# An antibody Fv against an acyl carrier protein

How can one binding surface accommodate exposed hydrocarbon and charges of both signs? Nonpolar side chains favor burial, whereas charged groups resist leaving water unless they find a partner. This site, on an acyl carrier protein from Henriciella sp., presented both, spread across helices and loops.

Target sequence: MQINPDLILDYFGNELFIDTSEITNETVLFSSGLIDSFNMINLIMFIEETCQTKITPSEITLDNLDSIEKILTFLSDRSTGD

Starting antibody Fv: VH: EVQLQESGAELMKPGASVKISCKATGYTVADHHTEWIKQRPGHSLEWIGEIFPKRGYIYYNEKVKGKVTFTADASSNTAYMQLSSLTSEDSAVYYCARAAEAGNYWGQGTTLTVSS VL: DIELTQSPATLSVTPGDSVSLSCRASQSVDFFLHWYQQKSHESPRLLIKYGSSRASGIPSRFSGSGSGTDFTLSINSVETEDFGVYFCQQTLSEQETFGGGTKLDIK

Structure prediction before any mutation:
Amino acid sequence: MQINPDLILDYFGNELFIDTSEITNETVLFSSGLIDSFNMINLIMFIEETCQTKITPSEITLDNLDSIEKILTFLSDRSTGD
Amino acid sequence: EVQLQESGAELMKPGASVKISCKATGYTVADHHTEWIKQRPGHSLEWIGEIFPKRGYIYYNEKVKGKVTFTADASSNTAYMQLSSLTSEDSAVYYCARAAEAGNYWGQGTTLTVSS
Amino acid sequence: DIELTQSPATLSVTPGDSVSLSCRASQSVDFFLHWYQQKSHESPRLLIKYGSSRASGIPSRFSGSGSGTDFTLSINSVETEDFGVYFCQQTLSEQETFGGGTKLDIK
Repeated sequence: MQINPDLILDYFGNELFIDTSEITNETVLFSSGLIDSFNMINLIMFIEETCQTKITPSEITLDNLDSIEKILTFLSDRSTGD
Repeated sequence: EVQLQESGAELMKPGASVKISCKATGYTVADHHTEWIKQRPGHSLEWIGEIFPKRGYIYYNEKVKGKVTFTADASSNTAYMQLSSLTSEDSAVYYCARAAEAGNYWGQGTTLTVSS
Repeated sequence: DIELTQSPATLSVTPGDSVSLSCRASQSVDFFLHWYQQKSHESPRLLIKYGSSRASGIPSRFSGSGSGTDFTLSINSVETEDFGVYFCQQTLSEQETFGGGTKLDIK
């Protein structure tokens, strides 16, 4: 299954109970405090289950995860290889 | 249906090398992490390392650095683990598995016996 | 390396009993702790990932709790098919490790 912005927003609203009305693809998620570290693990599990992949601890970085845009870029780079 | 099929049991002499295979069915091995786990009789599980072929990601347990090499072949959809300079401490069952985070699929195990 | 210490080493119970198995990490692994079951002559089977999330197809009598250094696997009303060895695994460190296991025996 491919992940897209709407799937991530639906997860935020439905499973994490976050108000998504002002969240854009560029919204800072973790370093802003909008999403805490517990919910970061829940997001990682959601991505792993949806994409059927492993996210290694070294890949759990703000550069990869701190916005929807960064998450999607990170996942796109994984599927095409370097 | 997802399956991992490992190669058969191996009886080897000290100092030799062996290559254990892990053929994937139901998914493309190049698109996933494949982990390798060792279990000596009566002992716990020991993580050996992992490979993600498409990304060129390979990571070995530091304790086996220089003894183990992971490869994968896209045309046969098979991951491999080669063990070199075998000793009696390498006698174990070796599992390949798809990472726990990506699902729960394990090979049936390959028994390696190293004896003089 | 992060050491995982499982206790007790062996636990003898009667079907229907409820049990708790402990896994203690030598340093925090946050939530990067997973539980496996291994029956005799079988490959391990994932039960719980990330401390508390049941893997697909795992009965609700299995539950996990804890974070950081102290984790518990609980089995409510043990069934005969539950006997075997249980291992914890941490994946926070790139040097992944397993615990020594807890053997669940029939009394």

Residues are numbered sequentially along each chain, without an antibody numbering scheme. All structures and binding outcomes here were computed, and none was measured. Each variant was built on the best design so far, the incumbent, and compared with it. Mutations were carried forward only when their variant became the incumbent.

## Target Gln52 and the nonpolar helix face

The first variant put threonine in place of heavy-chain Arg98, which hydrogen-bonded to target Gln52. For predicted binding, this mutation was very harmful. The complex could no longer be modelled reliably. One hydrogen bond hardly explains so much, and the arginine may also have supported the base of CDR-H3.

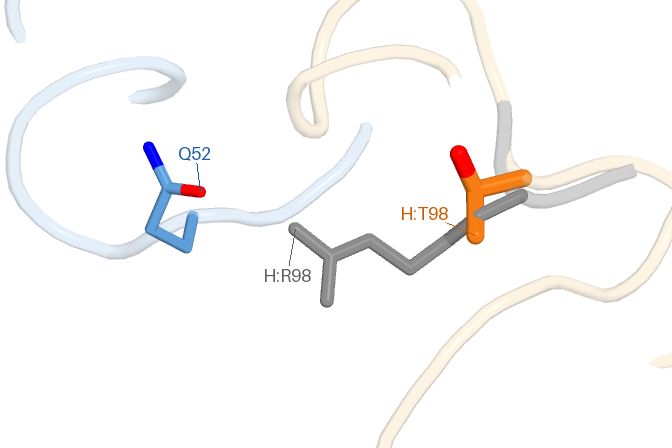
Threonine in place of heavy-chain Arg98 near target Gln52, overlaid on the earlier pose, with the old side chain gray, the new one orange and target residues blue. In every panel, a dashed line is a polar contact in that particular model; the text goes by what most predictions agree on, which may be fewer bonds.

Next came phenylalanine in place of light-chain Ser52, which had no persistent contact with the target. The computed verdict was strongly favorable, and this variant became the incumbent. The ring lay against target Phe38, Ile41, Asn42 and Met45, probably burying a largely nonpolar helix face that serine was too small to cover.

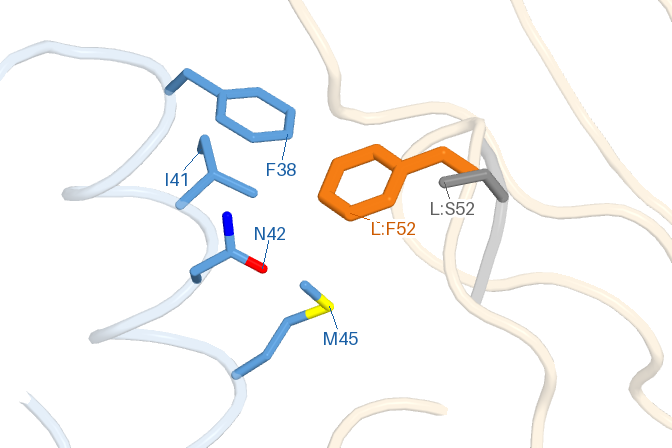
Phenylalanine in place of light-chain Ser52, with target Phe38, Ile41, Asn42 and Met45.

Another variant put leucine in place of heavy-chain His33, which touched target Lys54, and tryptophan in place of heavy-chain Arg55, which bonded to the backbone of target Arg78. Serine and tryptophan replaced light-chain Phe31 and Phe32, which between them covered target Phe38, Ile41, Pro57 and Ile60. Given these mutations, the model expected greatly diminished binding. No dependable pose emerged, so the cause could not be located.

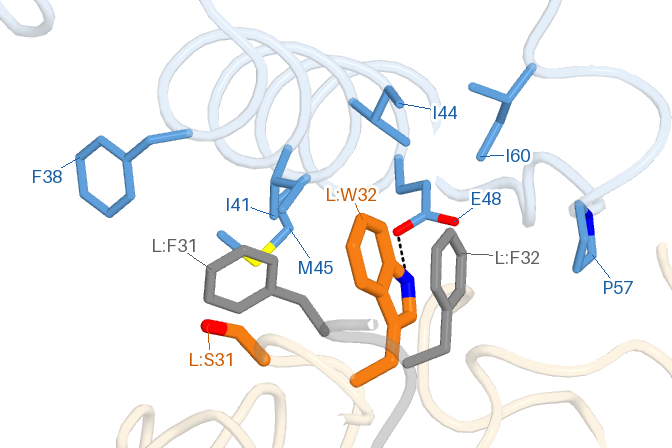
Serine and tryptophan in place of light-chain Phe31 and Phe32, with target residues including Phe38, Ile41, Pro57 and Ile60.

Asparagine in place of heavy-chain Lys54, beside target Gly81, came with three light-chain mutations. Valine replaced Phe52 on the helix face, tryptophan replaced Leu92 against target Pro57, and asparagine replaced Glu96, a salt-bridge partner of target Lys54. By the model's reckoning, this was a far weaker binder than the incumbent. The tryptophan only grazed Pro57 and the other new residues lost contact, so both nonpolar burial and charge pairing probably suffered.

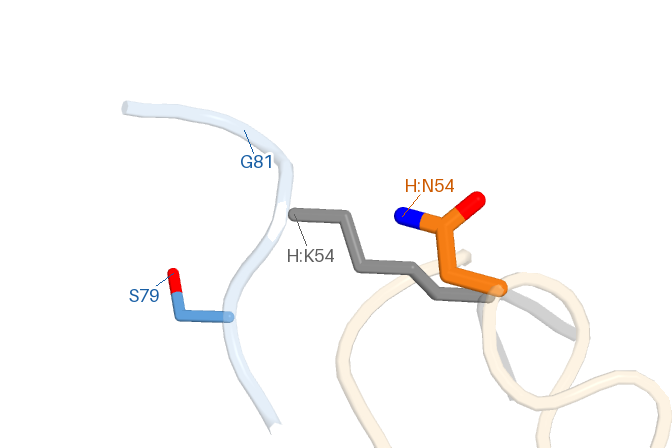
Asparagine in place of heavy-chain Lys54, with target Ser79 and Gly81.

## The heavy-chain loops

Valine was tried in place of heavy-chain Ala100, which made no lasting contact. For modelled binding, it was harmful. Valine reached target Glu48 and Gln52, while light-chain Leu92 lost target Pro57. Added bulk may have shifted the fit, trading contact in one place for contact in another.

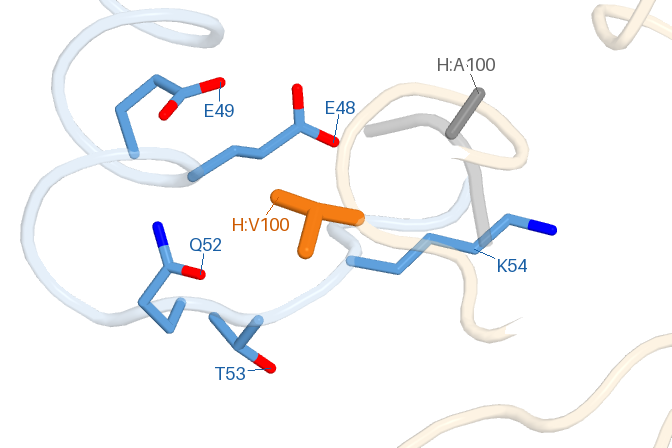
Valine in place of heavy-chain Ala100, with the old binder overlaid on the new pose near target Glu48 and Gln52.

The same valine returned with three more heavy-chain mutations: tyrosine in place of His33, against target Lys54; tryptophan in place of Phe52, which brushed target Arg78; and leucine in place of Gly103, which had no stable contact. The predicted verdict was favorable, and all four entered the incumbent. Tyr33 touched target Thr56 as well as Lys54, Trp52 settled against Arg78, and Val100 again met Glu48 and Gln52, while Leu103 remained out of contact. Broader rings plausibly suited the long target side chains, although no mutation could be credited individually.

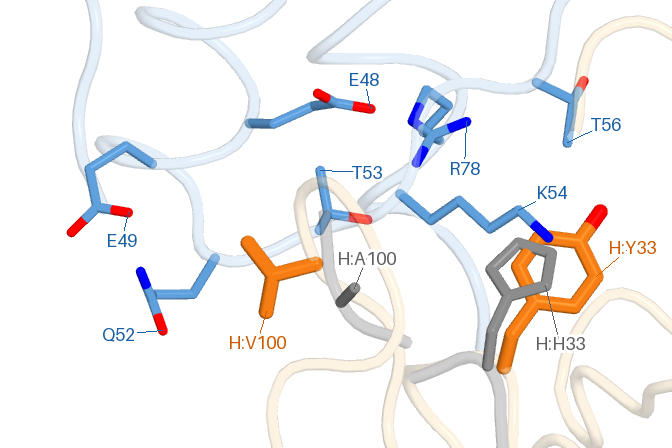
Tyrosine and valine in place of heavy-chain His33 and Ala100, with target residues including Glu48, Gln52, Lys54 and Thr56.

Serine then went in place of heavy-chain Glu101, which lay against target Met45, Glu48 and Glu49. Lysine replaced heavy-chain Arg55, bonded to the backbone of target Asp77 and Arg78; leucine replaced heavy-chain Tyr105, which skimmed target Gln52; and alanine replaced light-chain Ser53, against target Met45. The model expected improved binding, and this variant became the incumbent.

Ser101 hydrogen-bonded to target Glu48 and, backbone to backbone, to Thr53. Lys55 bonded to the backbone of target Asp77 and Thr80 and formed a salt bridge with Asp82. Ala53 kept Met45, and Leu105 had no steady partner. Removing an acid from an acidic neighborhood and adding a charge pair were both plausible contributors.

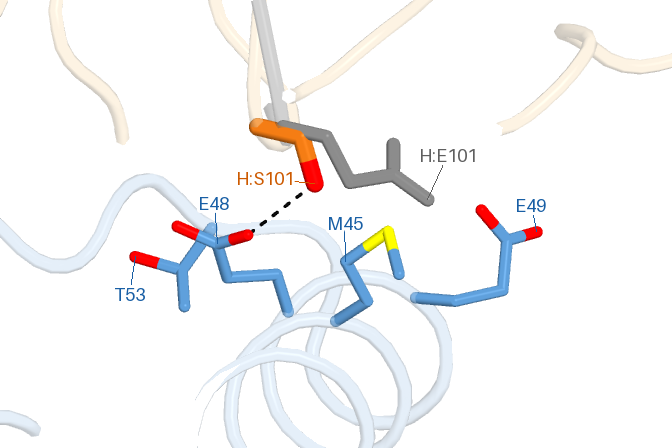
Serine in place of heavy-chain Glu101, with target Met45, Glu48, Glu49 and Thr53.

## Around target Lys54

Valine went in place of heavy-chain Tyr33, against target Lys54 and Thr56, and leucine in place of heavy-chain Arg98, now only grazing target Gln52. In the light chain, serine replaced Ala53, beside target Met45, and aspartate replaced Glu96, paired with target Lys54. The model reckoned this a weaker binder. Val33 lost Thr56, Leu98 and Asp96 lost contact, and Ser53 kept Met45. Aspartate had the same charge as glutamate but apparently lacked the reach.

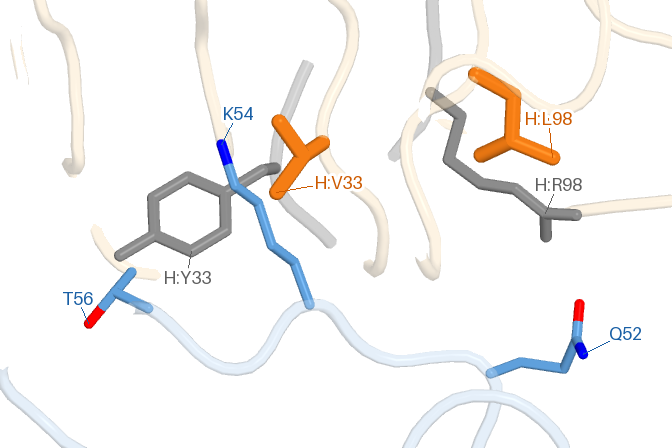
Valine and leucine in place of heavy-chain Tyr33 and Arg98, with target Gln52, Lys54 and Thr56.

Histidine in place of heavy-chain Tyr33 accompanied three light-chain mutations. Threonine replaced Tyr50, which touched target Ile41 and Met45 and hydrogen-bonded to Glu48. Tyrosine replaced framework Lys49, marginally touching target Met45 and Glu49, and alanine replaced Thr91, marginally touching target Pro57. For predicted binding, the set was very harmful. The model found no convincing arrangement; losing the Tyr50 ring and its hydrogen bond was one possible cause.

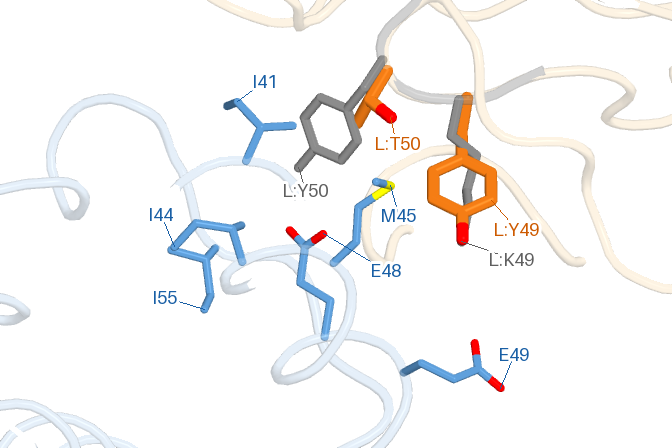
Tyrosine and threonine in place of light-chain Lys49 and Tyr50, overlaid on the earlier pose near target Ile41, Met45, Glu48 and Glu49.

Serine was tested alone in place of heavy-chain Glu50, another salt-bridge partner of target Lys54. The computed verdict was neutral, and the incumbent stayed. Serine did not engage the target, but heavy-chain Glu35 and light-chain Glu96 presumably sufficed to balance the lysine's charge.

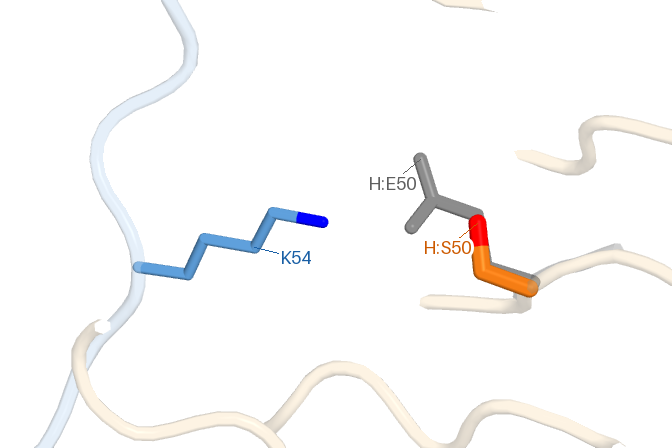
Serine in place of heavy-chain Glu50, with target Lys54.

## CDR-H2 and the target's C-terminal end

One heavy-chain variant put arginine in place of Lys55, paired with target Asp82, and tyrosine in place of Trp52, against target Arg78. Threonine replaced Ile58, which had no regular contact, and alanine replaced Val100, beside target Gln52. The model expected diminished binding. Arg55 made backbone hydrogen bonds but no bridge to Asp82, and Tyr52 scarcely reached Arg78. Ala100 touched target Gln52 and Thr53, and Thr58 stayed clear. The looser hold on the target's end may have been responsible.

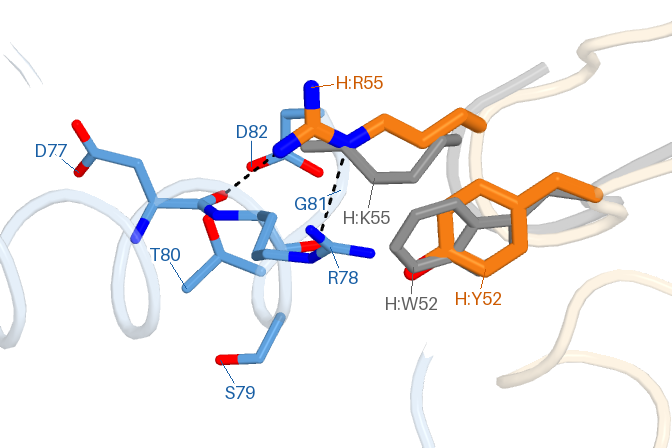
Tyrosine and arginine in place of heavy-chain Trp52 and Lys55, with target Asp77 through Asp82.

Arginine in place of heavy-chain Lys55 recurred with phenylalanine in place of heavy-chain Tyr57, which brushed target Asp82. Leucine replaced heavy-chain Ala99, against target Lys54, and isoleucine replaced light-chain Phe31, against target Phe38 and Ile41. This variant was predicted to be a far weaker binder. Arg55 sat near the like charge of target Arg78, Phe57 lost contact, and Ile31 kept only Ile41. Leu99 still touched target Lys54, but heavy-chain Tyr33 and Glu35 no longer did, suggesting that leucine crowded the lysine's pocket.

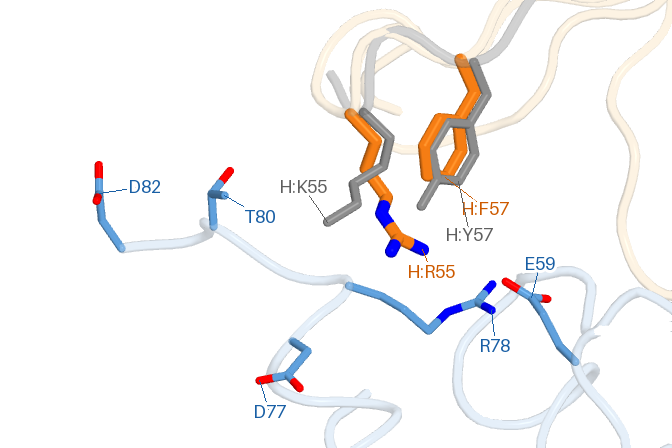
Arginine and phenylalanine in place of heavy-chain Lys55 and Tyr57, with target residues including Asp77, Arg78 and Asp82.

## CDR-H3 and the light-chain aromatics

Serine in place of heavy-chain Val100, beside target Gln52, joined three light-chain mutations. Tyrosine replaced Phe32, against target Pro57 and Ile60; alanine replaced Phe52 on the helix face; and lysine replaced Thr91 at the edge of target Pro57. For modelled binding, these were very harmful. Ser100 and Tyr32 preserved their positions' contacts, but Ala52 lost the helix and Lys91 approached target Lys54. Lost burial and charge repulsion were the likelier causes.

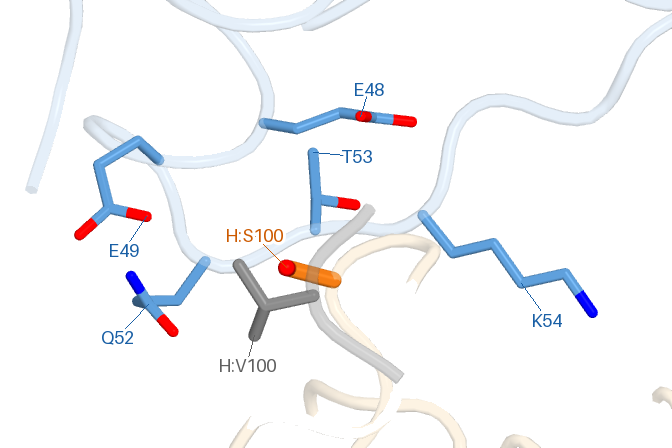
Serine in place of heavy-chain Val100, with target residues including Glu48, Gln52 and Lys54.

Isoleucine in place of light-chain Phe31, against target Phe38 and Ile41, was then tested alone. The predicted verdict was neutral, leaving the incumbent unchanged. Isoleucine kept Ile41 and lost Phe38, which light-chain Phe52 also covered. The ring therefore seemed dispensable, and this mutation alone was unlikely to explain the earlier large loss.

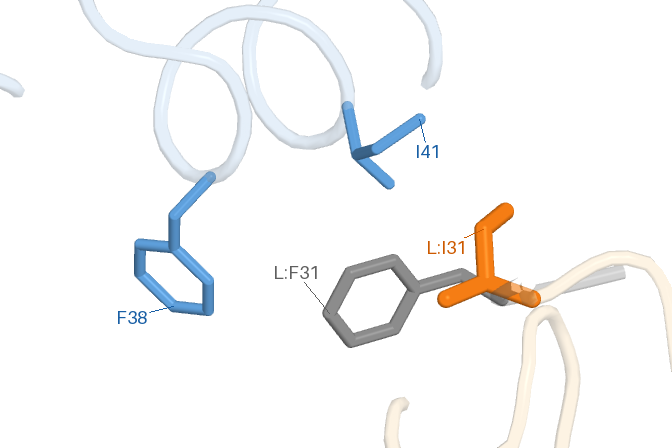
Isoleucine in place of light-chain Phe31, with target Phe38 and Ile41.

Tyrosine went in place of heavy-chain Ser101, bonded to target Glu48 and Thr53. In the light chain, valine replaced Phe31, leucine replaced Ala53 beside target Met45, and alanine replaced Thr91 near target Pro57. The model expected sharply diminished binding. It could not place the antibody with confidence, perhaps because a ring would not fit where serine had approached the target's backbone.

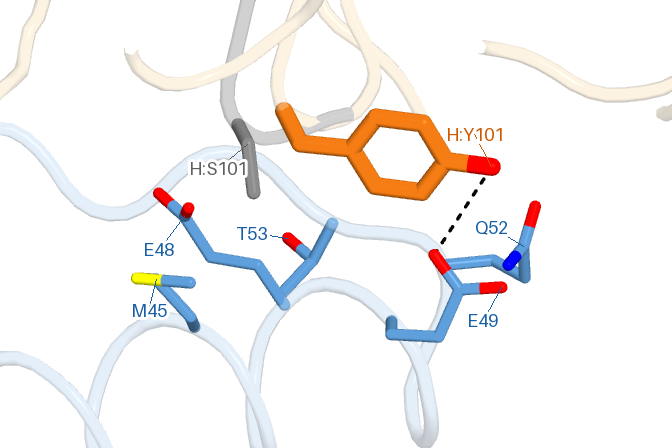
Tyrosine in place of heavy-chain Ser101, with target residues including Glu48 and Thr53.

Leucine in place of heavy-chain Ser101 came with three further heavy-chain mutations. Arginine and glutamate replaced Tyr33 and Ala99, both against target Lys54, and leucine replaced Lys55, the partner of target Asp82. The model reckoned this a much weaker binder. Again no trustworthy pose resulted; crowding, repulsion of target Lys54 by arginine, and a forfeited salt bridge were all candidate explanations.

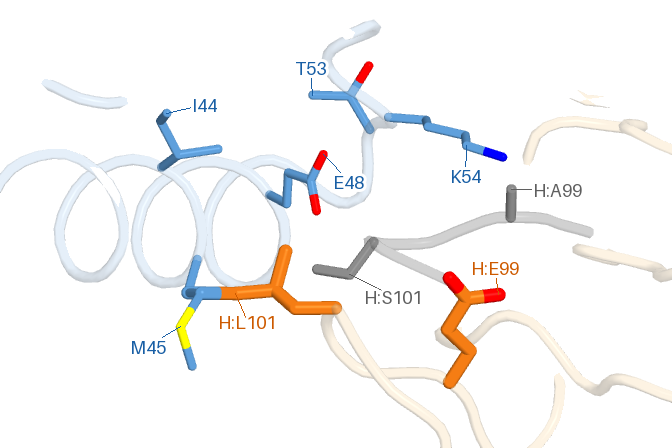
Glutamate and leucine in place of heavy-chain Ala99 and Ser101, with target residues including Glu48, Thr53 and Lys54.

Tyrosine went in place of heavy-chain Lys54, which ran along target Ser79 through Asp82. In the light chain, tryptophan replaced Phe32, against target Pro57 and Ile60; phenylalanine replaced Tyr50, bonded to target Glu48; and tyrosine replaced Ala53, beside target Met45. For computed binding, the combination was harmful. Tyr54 and Tyr53 hydrogen-bonded to target Asp77 and Asn42, respectively, and Trp32 kept both neighbors, but Phe50 retained only Met45. The new bonds apparently did not repay the losses, which included the hydroxyl's bond to Glu48.

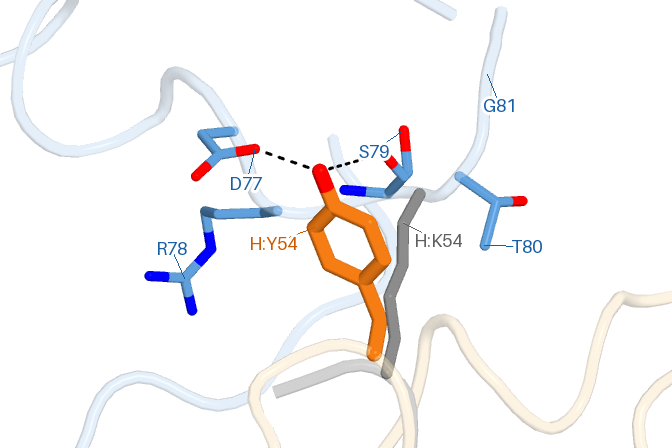
Tyrosine in place of heavy-chain Lys54, with target Asp77 through Gly81.

A light-chain variant put tyrosines in place of Phe31 and Lys49, tryptophan in place of Tyr50, and arginine in place of Phe52, all previously along the target helix from Phe38 to Glu49. The modelled verdict was strongly unfavorable. Tyr49 bonded to target Glu49, Trp50 kept the Glu48 bond, and Tyr31 lost Phe38. Arg52 touched Phe38 and bonded to Asn42 but left Ile41 and Met45, suggesting that polar bonds could not substitute for covering this face.

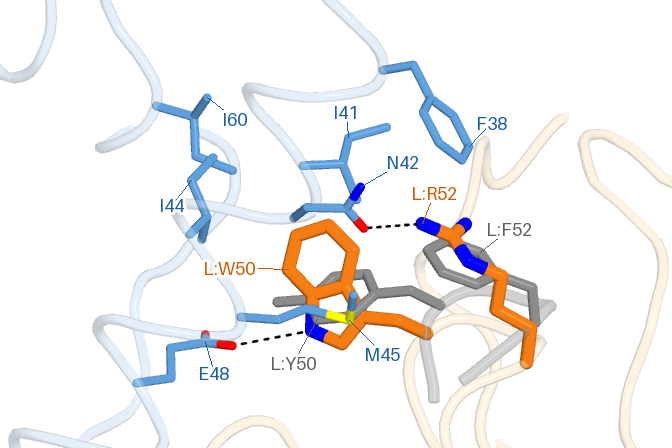
Tryptophan and arginine in place of light-chain Tyr50 and Phe52, with target residues including Phe38, Ile41, Asn42, Met45 and Glu48.

## The whole interface

The best design was the incumbent established by the variant that introduced heavy-chain Ser101. It carried light-chain Phe52 and Ala53, with heavy-chain Tyr33, Trp52, Lys55, Val100, Ser101, Leu103 and Leu105. Its interface was modelled confidently, and it was predicted to bind far better than the starting Fv.

Final sequence: VH: EVQLQESGAELMKPGASVKISCKATGYTVADHYTEWIKQRPGHSLEWIGEIWPKKGYIYYNEKVKGKVTFTADASSNTAYMQLSSLTSEDSAVYYCARAVSALNLWGQGTTLTVSS VL: DIELTQSPATLSVTPGDSVSLSCRASQSVDFFLHWYQQKSHESPRLLIKYGFARASGIPSRFSGSGSGTDFTLSINSVETEDFGVYFCQQTLSEQETFGGGTKLDIK

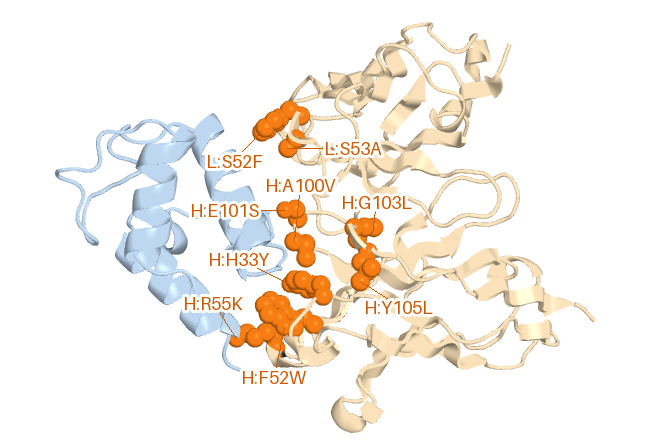
The final complex, with the target pale blue, the binder pale orange and side chains that differ from the start as orange spheres.

The predictions favored covering target Phe38, Ile41 and Met45 with phenylalanine at light-chain 52, the only gain isolated to one mutation. Nearby, they favored a ring able to donate a hydrogen bond to target Glu48 at light-chain 50, and retained Phe32 and Leu92 over target Pro57. Light-chain 31 tolerated isoleucine.

For target Lys54, they favored glutamates at heavy-chain 35 and light-chain 96, with heavy-chain Tyr33 and a small Ala99 alongside; heavy-chain Glu50 was dispensable. Small, polar heavy-chain Ser101 suited target Glu48 and Thr53, while heavy-chain Trp52 and Lys55 suited target Arg78 and Asp82. These preferences rested mostly on combined mutations and were less certain.

The predictions disfavored threonine at heavy-chain 98 and, more tentatively, bulk at heavy-chain 99 or 101, positive charge beside target Lys54, and small or charged side chains at light-chain 52.